The binder covers a patch of strands and loops on a bacterial cupin type-2 domain-containing protein. A valine and a tyrosine offer nonpolar surface there, glycines leave stretches of backbone accessible, and charged side chains lie around them. The binder is a helical miniprotein of 81 residues.

Target sequence: MIKKAKDLPIDLEPNLKGGKDTVRIVNILQKNEMYGTGRLFGVSIIPPGGSIGQHTHVGDFETYYILKGKALVNDNGNICELGPGDMTQCKEGDFHSIENIGDVDLEYLAVILYSVKE

Starting binder: SKLEKAFKIIDKVVDIVGAFEKKEGVPGADELAKRSRKQFKKLAKKNPSKKMKEILNDFAEDYLGDSPKLLKQAKALIAGV

A model of the two together, with the target as the first chain:
């Protein structure tokens, strides 16, 4: 399977999880293309001052890998600034939020996988 | 009790999500439901009803977004937490 960048589906999520502005999600894989292992494999794009509000992961976990911009992440109460090449993972049962604190679009890889460990 | 009511609602919401995921042919739907139920009950012991409603609504929106009917049903149940 090959997809060109112009053909990737884009979801628009205004006020996602009670956050600010609209998050764009560029889907690298659709859910039905993940073989039941997860529900998100894409690039999230957050405009300056935008955010995803605090939320809890249940039955899954989420990893961010920062591509561009500057993020303020709250990982279960641990607050850190992240830049290109930095990562964060919200573990199953934890909460997190992310805000673009820079002056350019924040772009990061976002992957949600199902928790299947016994 | 209030906690017992929350547990019953959790079981119903997780059952709706698990059944939808199985119908959609998602591998591991039964395991997702089992782990989610356990995790929700753990969170319900540690968090007030308002926060549990938020957490359950997040889960329902994430997993039932493609079925407006089932999402509406789940949200109605969650309101009782």
């Amino acid at each position: 399977m090959i997809k060109k960048a112009k053909d990737l589906p884009i979801d628009l999520e205004p006020n996602l999880k009670g956050g600010k502005d609209t998050v764009r999600i560029v889907n690298i894989l659709q859910k039905n293309e993940m073989y039941g292992t997860g529900r998100l494999f894409g690039v999230s794009i957050i405009p300056p001052g935008g955010s995803i509000g605090q939320h809890t992961h249940v039955g899954d976990f989420e990893t961010y890998y920062i591509l561009k911009g500057k993020a303020l992440v709250n990982d279960n109460g641990n607050i850190c600034e992240l830049g290109p090449g930095d990562m964060t993972q919200c573990k199953e049962g934890d909460f997190h939020s992310i805000e673009n604190i820079g002056d350019v679009d924040l772009e990061y890889l976002a992957v949600i996988l199902y928790s299947v460990k016994e | 009790s209030k906690l017992e009511k929350a547990f019953k609602i959790i079981d119903k919401v997780v059952d709706i999500v698990g059944a939808f995921e199985k119908k959609e042919g998602v591998p591991g739907a039964d395991e997702l439901a089992k782990r989610s139920r356990k995790q929700f009950k753990k969170l319900a012991k540690k968090n007030p009803s308002k926060k549990m409603k938020e957490i359950l609504n997040d889960f329902a929106e994430d997993y039932l977004g493609d079925s407006p009917k089932l999402l509406k049903q789940a949200k109605a149940l969650i309101a009782g937490v």

All structures and effects on binding here are computed estimates, untested by experiment. Each round modifies the reference, meaning the best design so far, and is judged against it.

## Round 1: P27I

The binder's P27 sits in a loop and rests against target G36. Replacing it with isoleucine brings a large predicted loss. The variant has no reliable placement on the target, so its contacts are unknown. A side chain branched close to the backbone may suit this loop poorly.

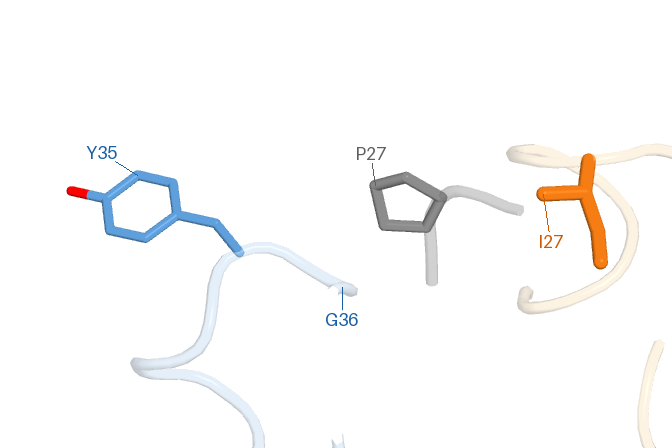
P27I laid onto the earlier pose near target Y35 and G36, with the old side chain gray, the new one orange and target residues blue. In every panel, a dashed line is a polar contact in that particular model; the text follows the consensus of the predictions, so the two can differ.

## Round 2: P27S/K51N

Serine replaces the proline beside target G36, while asparagine replaces K51, which grazes target Q54 from helix 3. The result is a much poorer predicted binder, again without a trustworthy pose. Serine might loosen the loop, but the two changes cannot be separated.

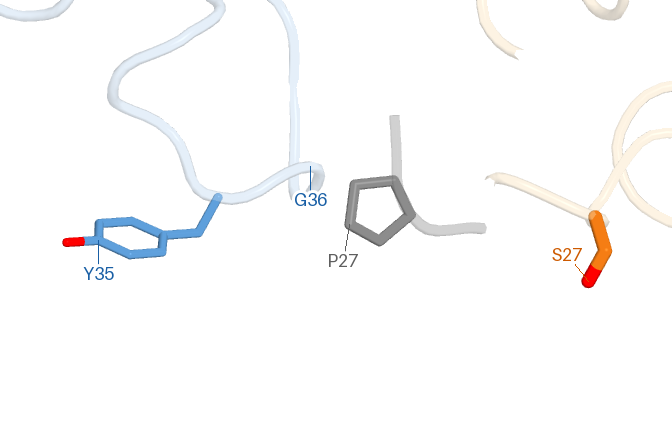
P27S laid onto the earlier pose, beside target Y35 and G36.

## Round 3: F40L

In helix 2, the binder's F40 lies against target V58. Leucine here is predicted to improve binding, and F40L enters the reference.

L40 keeps the V58 contact, and neighboring Q39 gains a hydrogen bond to the backbone of target G59, although binder D62 now sits near the like-charged target D60. The smaller hydrophobic side chain may let the helix settle more comfortably around the valine.

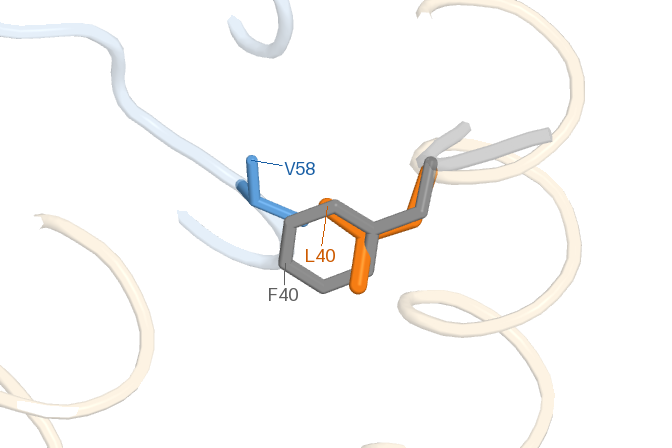
F40L with target V58.

## Round 4: K38Y/Y63N

These changes replace K38 in helix 2, which forms a salt bridge with target E118, and Y63 in helix 3, which leans on target R39 and Y114 and hydrogen-bonds to D60. Together they give a predicted loss.

Y38 finds no lasting partner, N63 only skims R39 and Y114, and binder E21 loses its salt bridge to target K31. Asparagine may be too short for this site, though either change could be responsible.

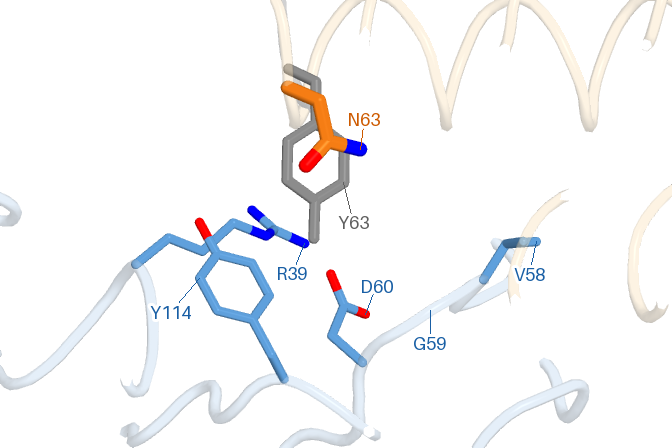
Y63N among target R39, V58, G59, D60 and Y114.

## Round 5: K38H/F59L

Histidine replaces K38, the partner of target E118, and leucine replaces F59, which meets target V58 from helix 3. The pair is predicted to impair binding. H38 makes no stable contact and L59 scarcely reaches V58, so the cost could come from the missing salt bridge, thinner packing or both.

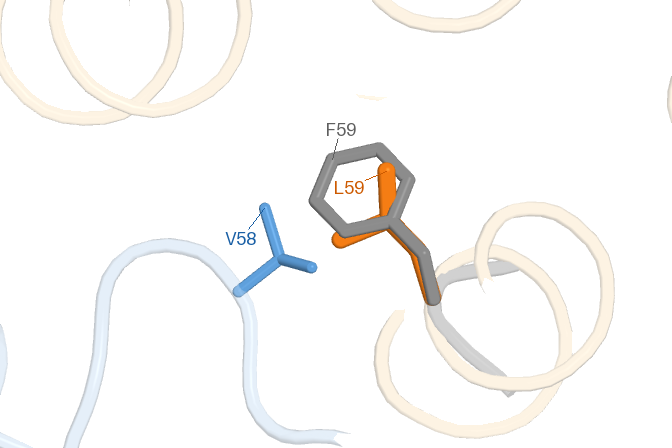
F59L with target V58.

## Round 6: V26W/D62W

The binder's loop residue V26 brushes target K31 and Y114, while D62 in helix 3 forms salt bridges with target K17 and R39. With both changed to tryptophan, the predicted loss is large. No dependable pose emerges. Two bulky rings may be more than the interface can hold, but their separate effects are unknown.

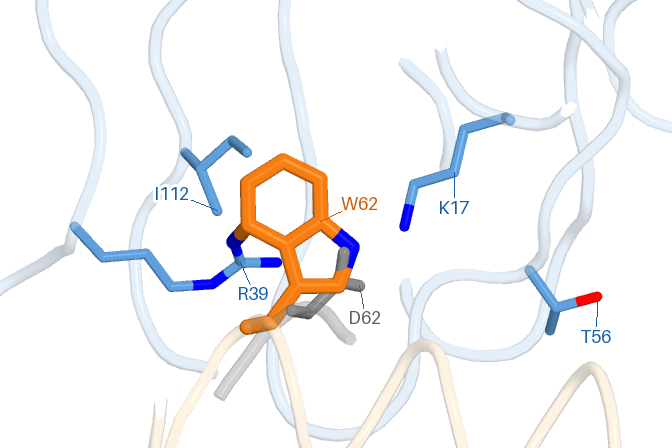
D62W with target K17, R39, T56 and I112.

## Round 7: D58L

From helix 3, binder D58 makes a salt bridge and a backbone hydrogen bond with target K17, touches H55 and hydrogen-bonds to the backbone of T56. Leucine makes this a far poorer predicted binder, one that cannot be placed with confidence. A likely reason is that a hydrocarbon side chain supplies neither charge nor hydrogen bonds to this polar site.

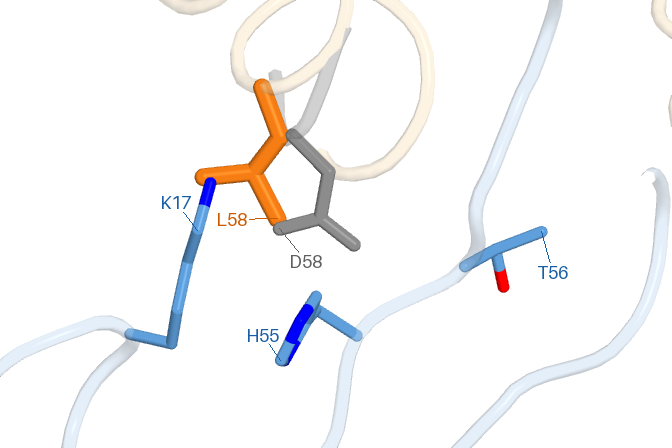
D58L with target K17, H55 and T56.

## Round 8: D58E

Glutamate keeps the charge that D58 presents to target K17 and adds one carbon of length. This change is predicted to impair binding.

E58 holds on to target H55 and the T56 backbone but loses K17. Binder E61 also loses its salt bridge to K17, and binder I55 slips off T56. The site appears to depend on aspartate's short reach as well as its charge.

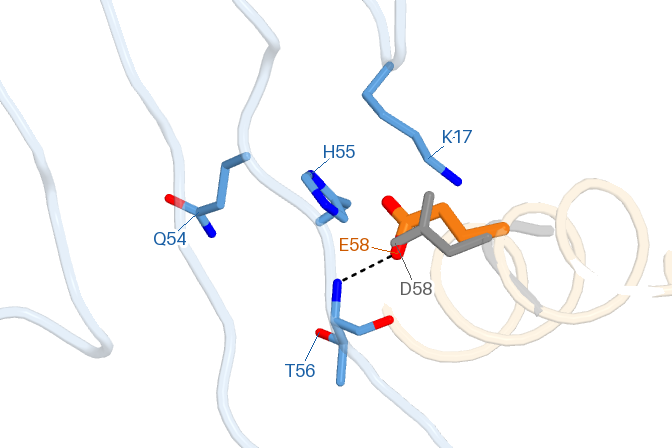
D58E with target K17, Q54, H55 and T56.

## Round 9: L43V

L43 in helix 2 makes only glancing contact with target V58 and G93. Shortening it to valine produces a poorer predicted binder. V43 has no persistent contact with the target. Even a light touch may matter here, or valine's weaker preference for helices may unsettle the binder.

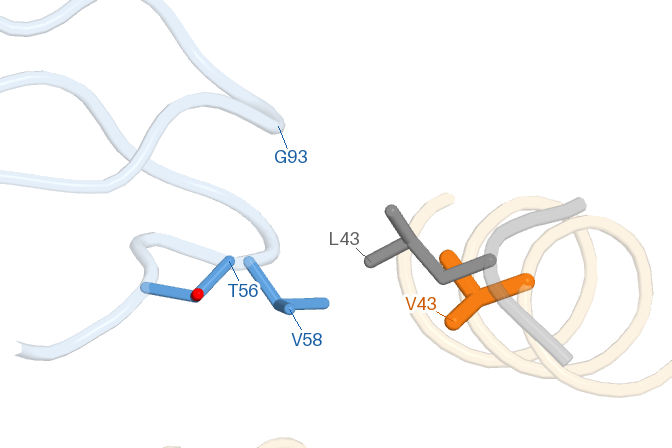
L43V with target T56, V58 and G93.

## Round 10: S36D

Aspartate replaces S36, a small helix 2 residue just within reach of target V58 and G59. The outcome is a predicted loss.

D36 touches the same residues just as lightly, but binder L32 loses target G59 and binder K38 loses target E118. A larger, charged group may be hard to fit here without disturbing the rest of the helix's contacts.

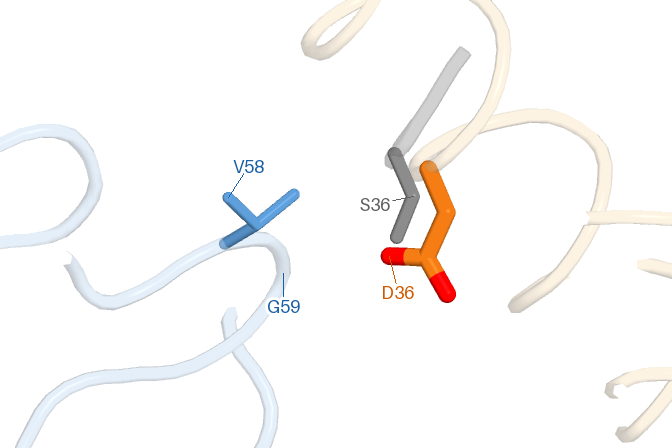
S36D with target V58 and G59.

## Round 11: P27K

Lysine takes the place of the loop proline that rests on target G36. Predicted binding is about the same, so the reference keeps proline.

K27 has no regular partner, and the links from binder R35 to the target S115 backbone and from binder K38 to target E118 disappear. The contacts do not explain why these losses are tolerated.

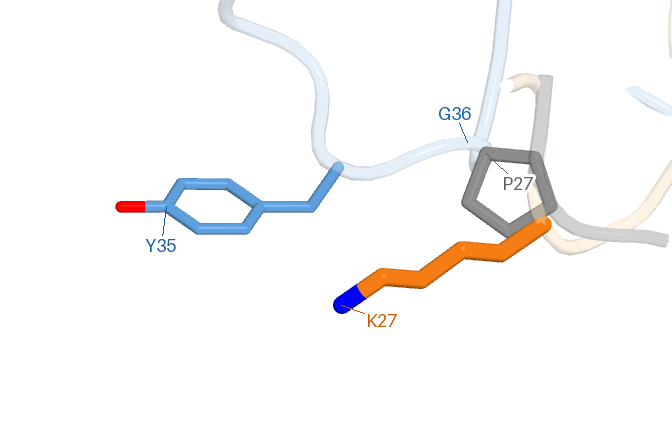
P27K with target Y35 and G36.

## Round 12: Y63K

Binder Y63, which lies against target R39 and Y114 and hydrogen-bonds to D60, becomes lysine. The change is roughly neutral for predicted binding and is not carried forward.

K63 forms a salt bridge with target D60 and a hydrogen bond to the V58 backbone, but brings positive charge close to R39. Elsewhere, binder E24 takes over target K31 from E21, among other exchanges. The benefits and costs seem to cancel.

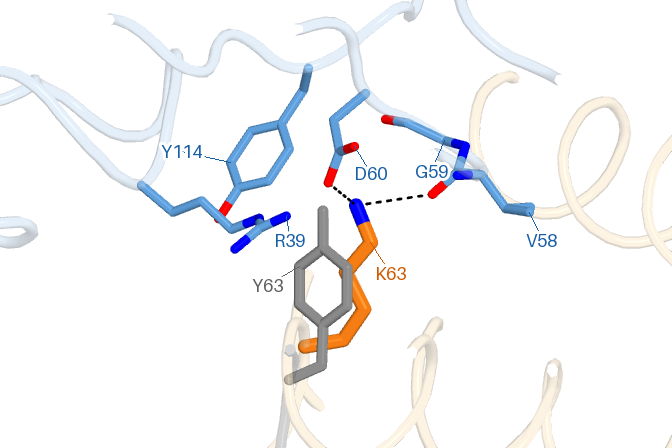
Y63K among target R39, V58, G59, D60 and Y114.

## Round 13: P27I

Isoleucine again replaces the proline at target G36, now in a binder carrying F40L. It is a poorer predicted binder, though the drop is less severe than in round 1.

I27 only grazes target Y35 and G36, and the hydrogen bonds from binder Q39 and D58 to the target backbone are lost. This fits the idea that isoleucine sits awkwardly in the loop, with effects that spread along the interface.

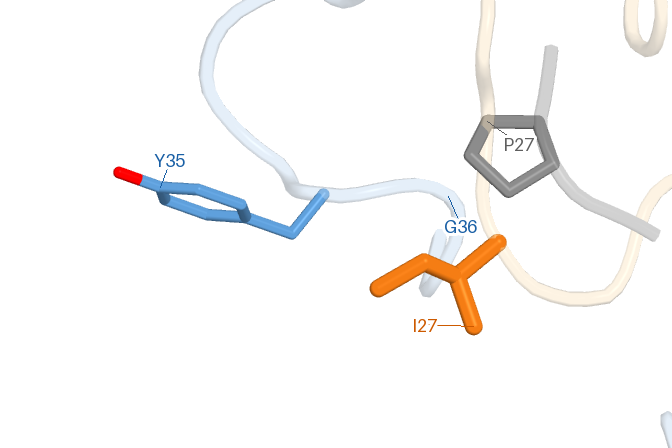
P27I with target Y35 and G36.

## Round 14: Q39L/Y63R

Binder Q39 in helix 2 touches target V58 and E92 and hydrogen-bonds to the G59 backbone. It becomes leucine, while Y63, beside target R39, D60 and Y114, becomes arginine. The pair yields a predicted gain, and both changes join F40L in the reference.

L39 covers target V58, E92 and G93. R63 retains contact with Y114 and hydrogen-bonds to the V58 backbone, despite the nearby positive charge of target R39. Binder V26 settles against Y114, and binder D66 replaces E21 as the partner of target K31. More hydrophobic cover for V58 and arginine's long, polar reach could both help, but neither change is tested alone.

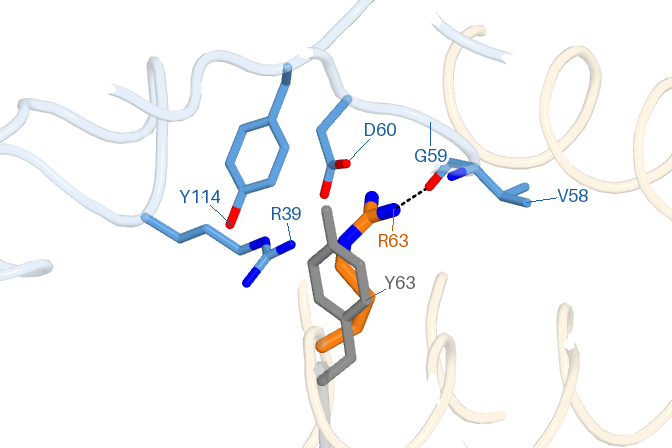
Y63R among target R39, V58, G59, D60 and Y114.

## Round 15: S36L

Leucine now replaces S36, the binder serine lightly touching target V58 and G59. This is predicted to impair binding severely.

L36 does pack against V58, but the binder shifts. Its L39 leaves target V58 and E92, and its R35 loses the hydrogen bond to target S115. Together with S36D, this suggests there is room only for a small residue.

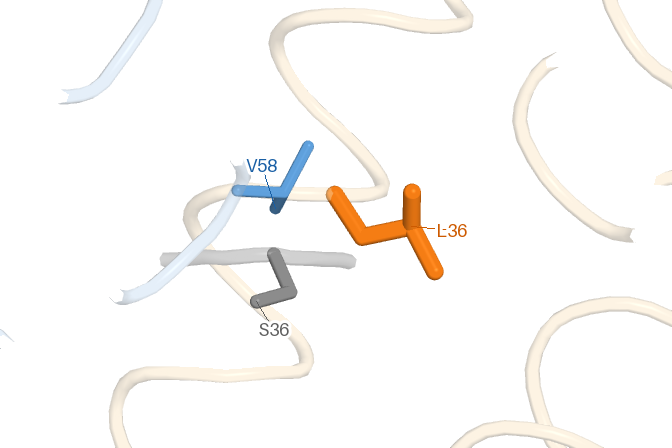
S36L near target V58, with the old binder laid onto the new pose.

## Round 16: D62Q

Glutamine removes the charge that binder D62 uses to pair with target K17 and R39. Predicted binding is essentially unchanged, and the reference keeps aspartate.

Q62 touches both residues and hydrogen-bonds to K17, to the target T56 backbone and, through its own backbone, to R39. Binder I55 and D58 also regain contacts with T56. This network plausibly makes up for the lost salt bridges.

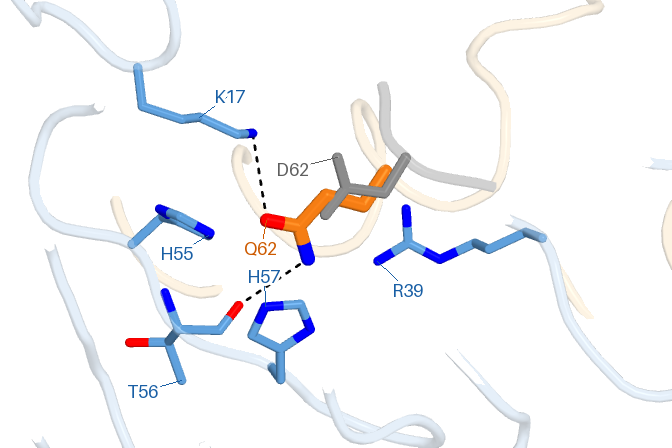
D62Q with target K17, R39, H55, T56 and H57.

## Round 17: P27R

Arginine replaces the loop proline lying against target G36. The variant is a far better predicted binder and becomes the reference.

R27 stays against G36, and the two residues now share a backbone-to-backbone hydrogen bond. Proline lacks a backbone NH, so replacing it may enable that bond. This cannot be the whole explanation, since isoleucine and lysine also have an NH and bring no predicted gain. Arginine itself may matter, as may the Q39L/Y63R background, which those variants lack.

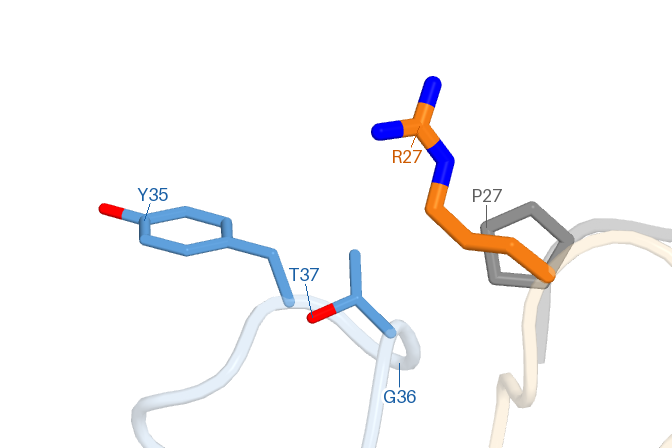
P27R with target Y35, G36 and T37.

## What this target wants

The best design carries P27R/Q39L/F40L/Y63R. It is a far better predicted binder than the start, and its interface is modeled with confidence.

Final binder: SKLEKAFKIIDKVVDIVGAFEKKEGVRGADELAKRSRKLLKKLAKKNPSKKMKEILNDFAEDRLGDSPKLLKQAKALIAGV

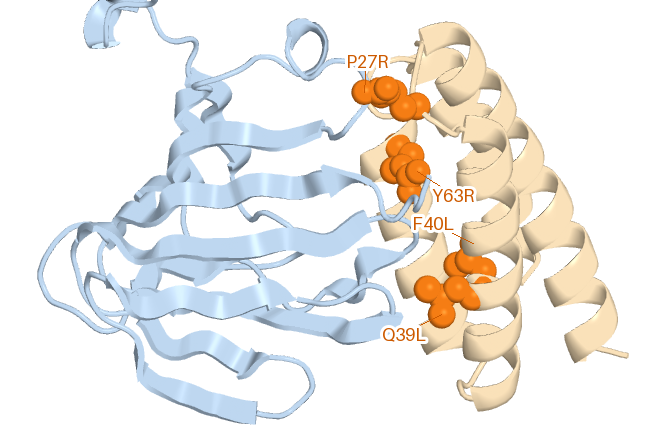
The whole final complex, with the target pale blue, the binder pale orange and side chains that differ from the start as orange spheres.

The predictions favor a hydrophobic cluster around target V58, built from binder L39, L40 and F59. Beside it, binder V26 and L32 cover target Y114. Leucine is preferred to phenylalanine at binder position 40 and to valine at 43, while position 36 does best with its small serine.

Around that center, they favor matched polar partners: binder D58 with target K17, D62 with K17 and R39, R35 with E92, and D66 with K31. Position 58 prefers aspartate even to glutamate, whereas 62 also accepts glutamine. Position 63 suits a long side chain that can hydrogen-bond, and in the final design its arginine reaches target D60, Y114 and the V58 backbone. At position 27, arginine fares best, with its backbone bonded to target G36.

The predictions argue against extra bulk at binder position 36, leucine at 58 and isoleucine at 27. Tryptophans at 26 and 62, serine at 27, replacing K38 or K51, and smaller residues such as L59 or N63 also call for caution, though that evidence comes only from paired changes.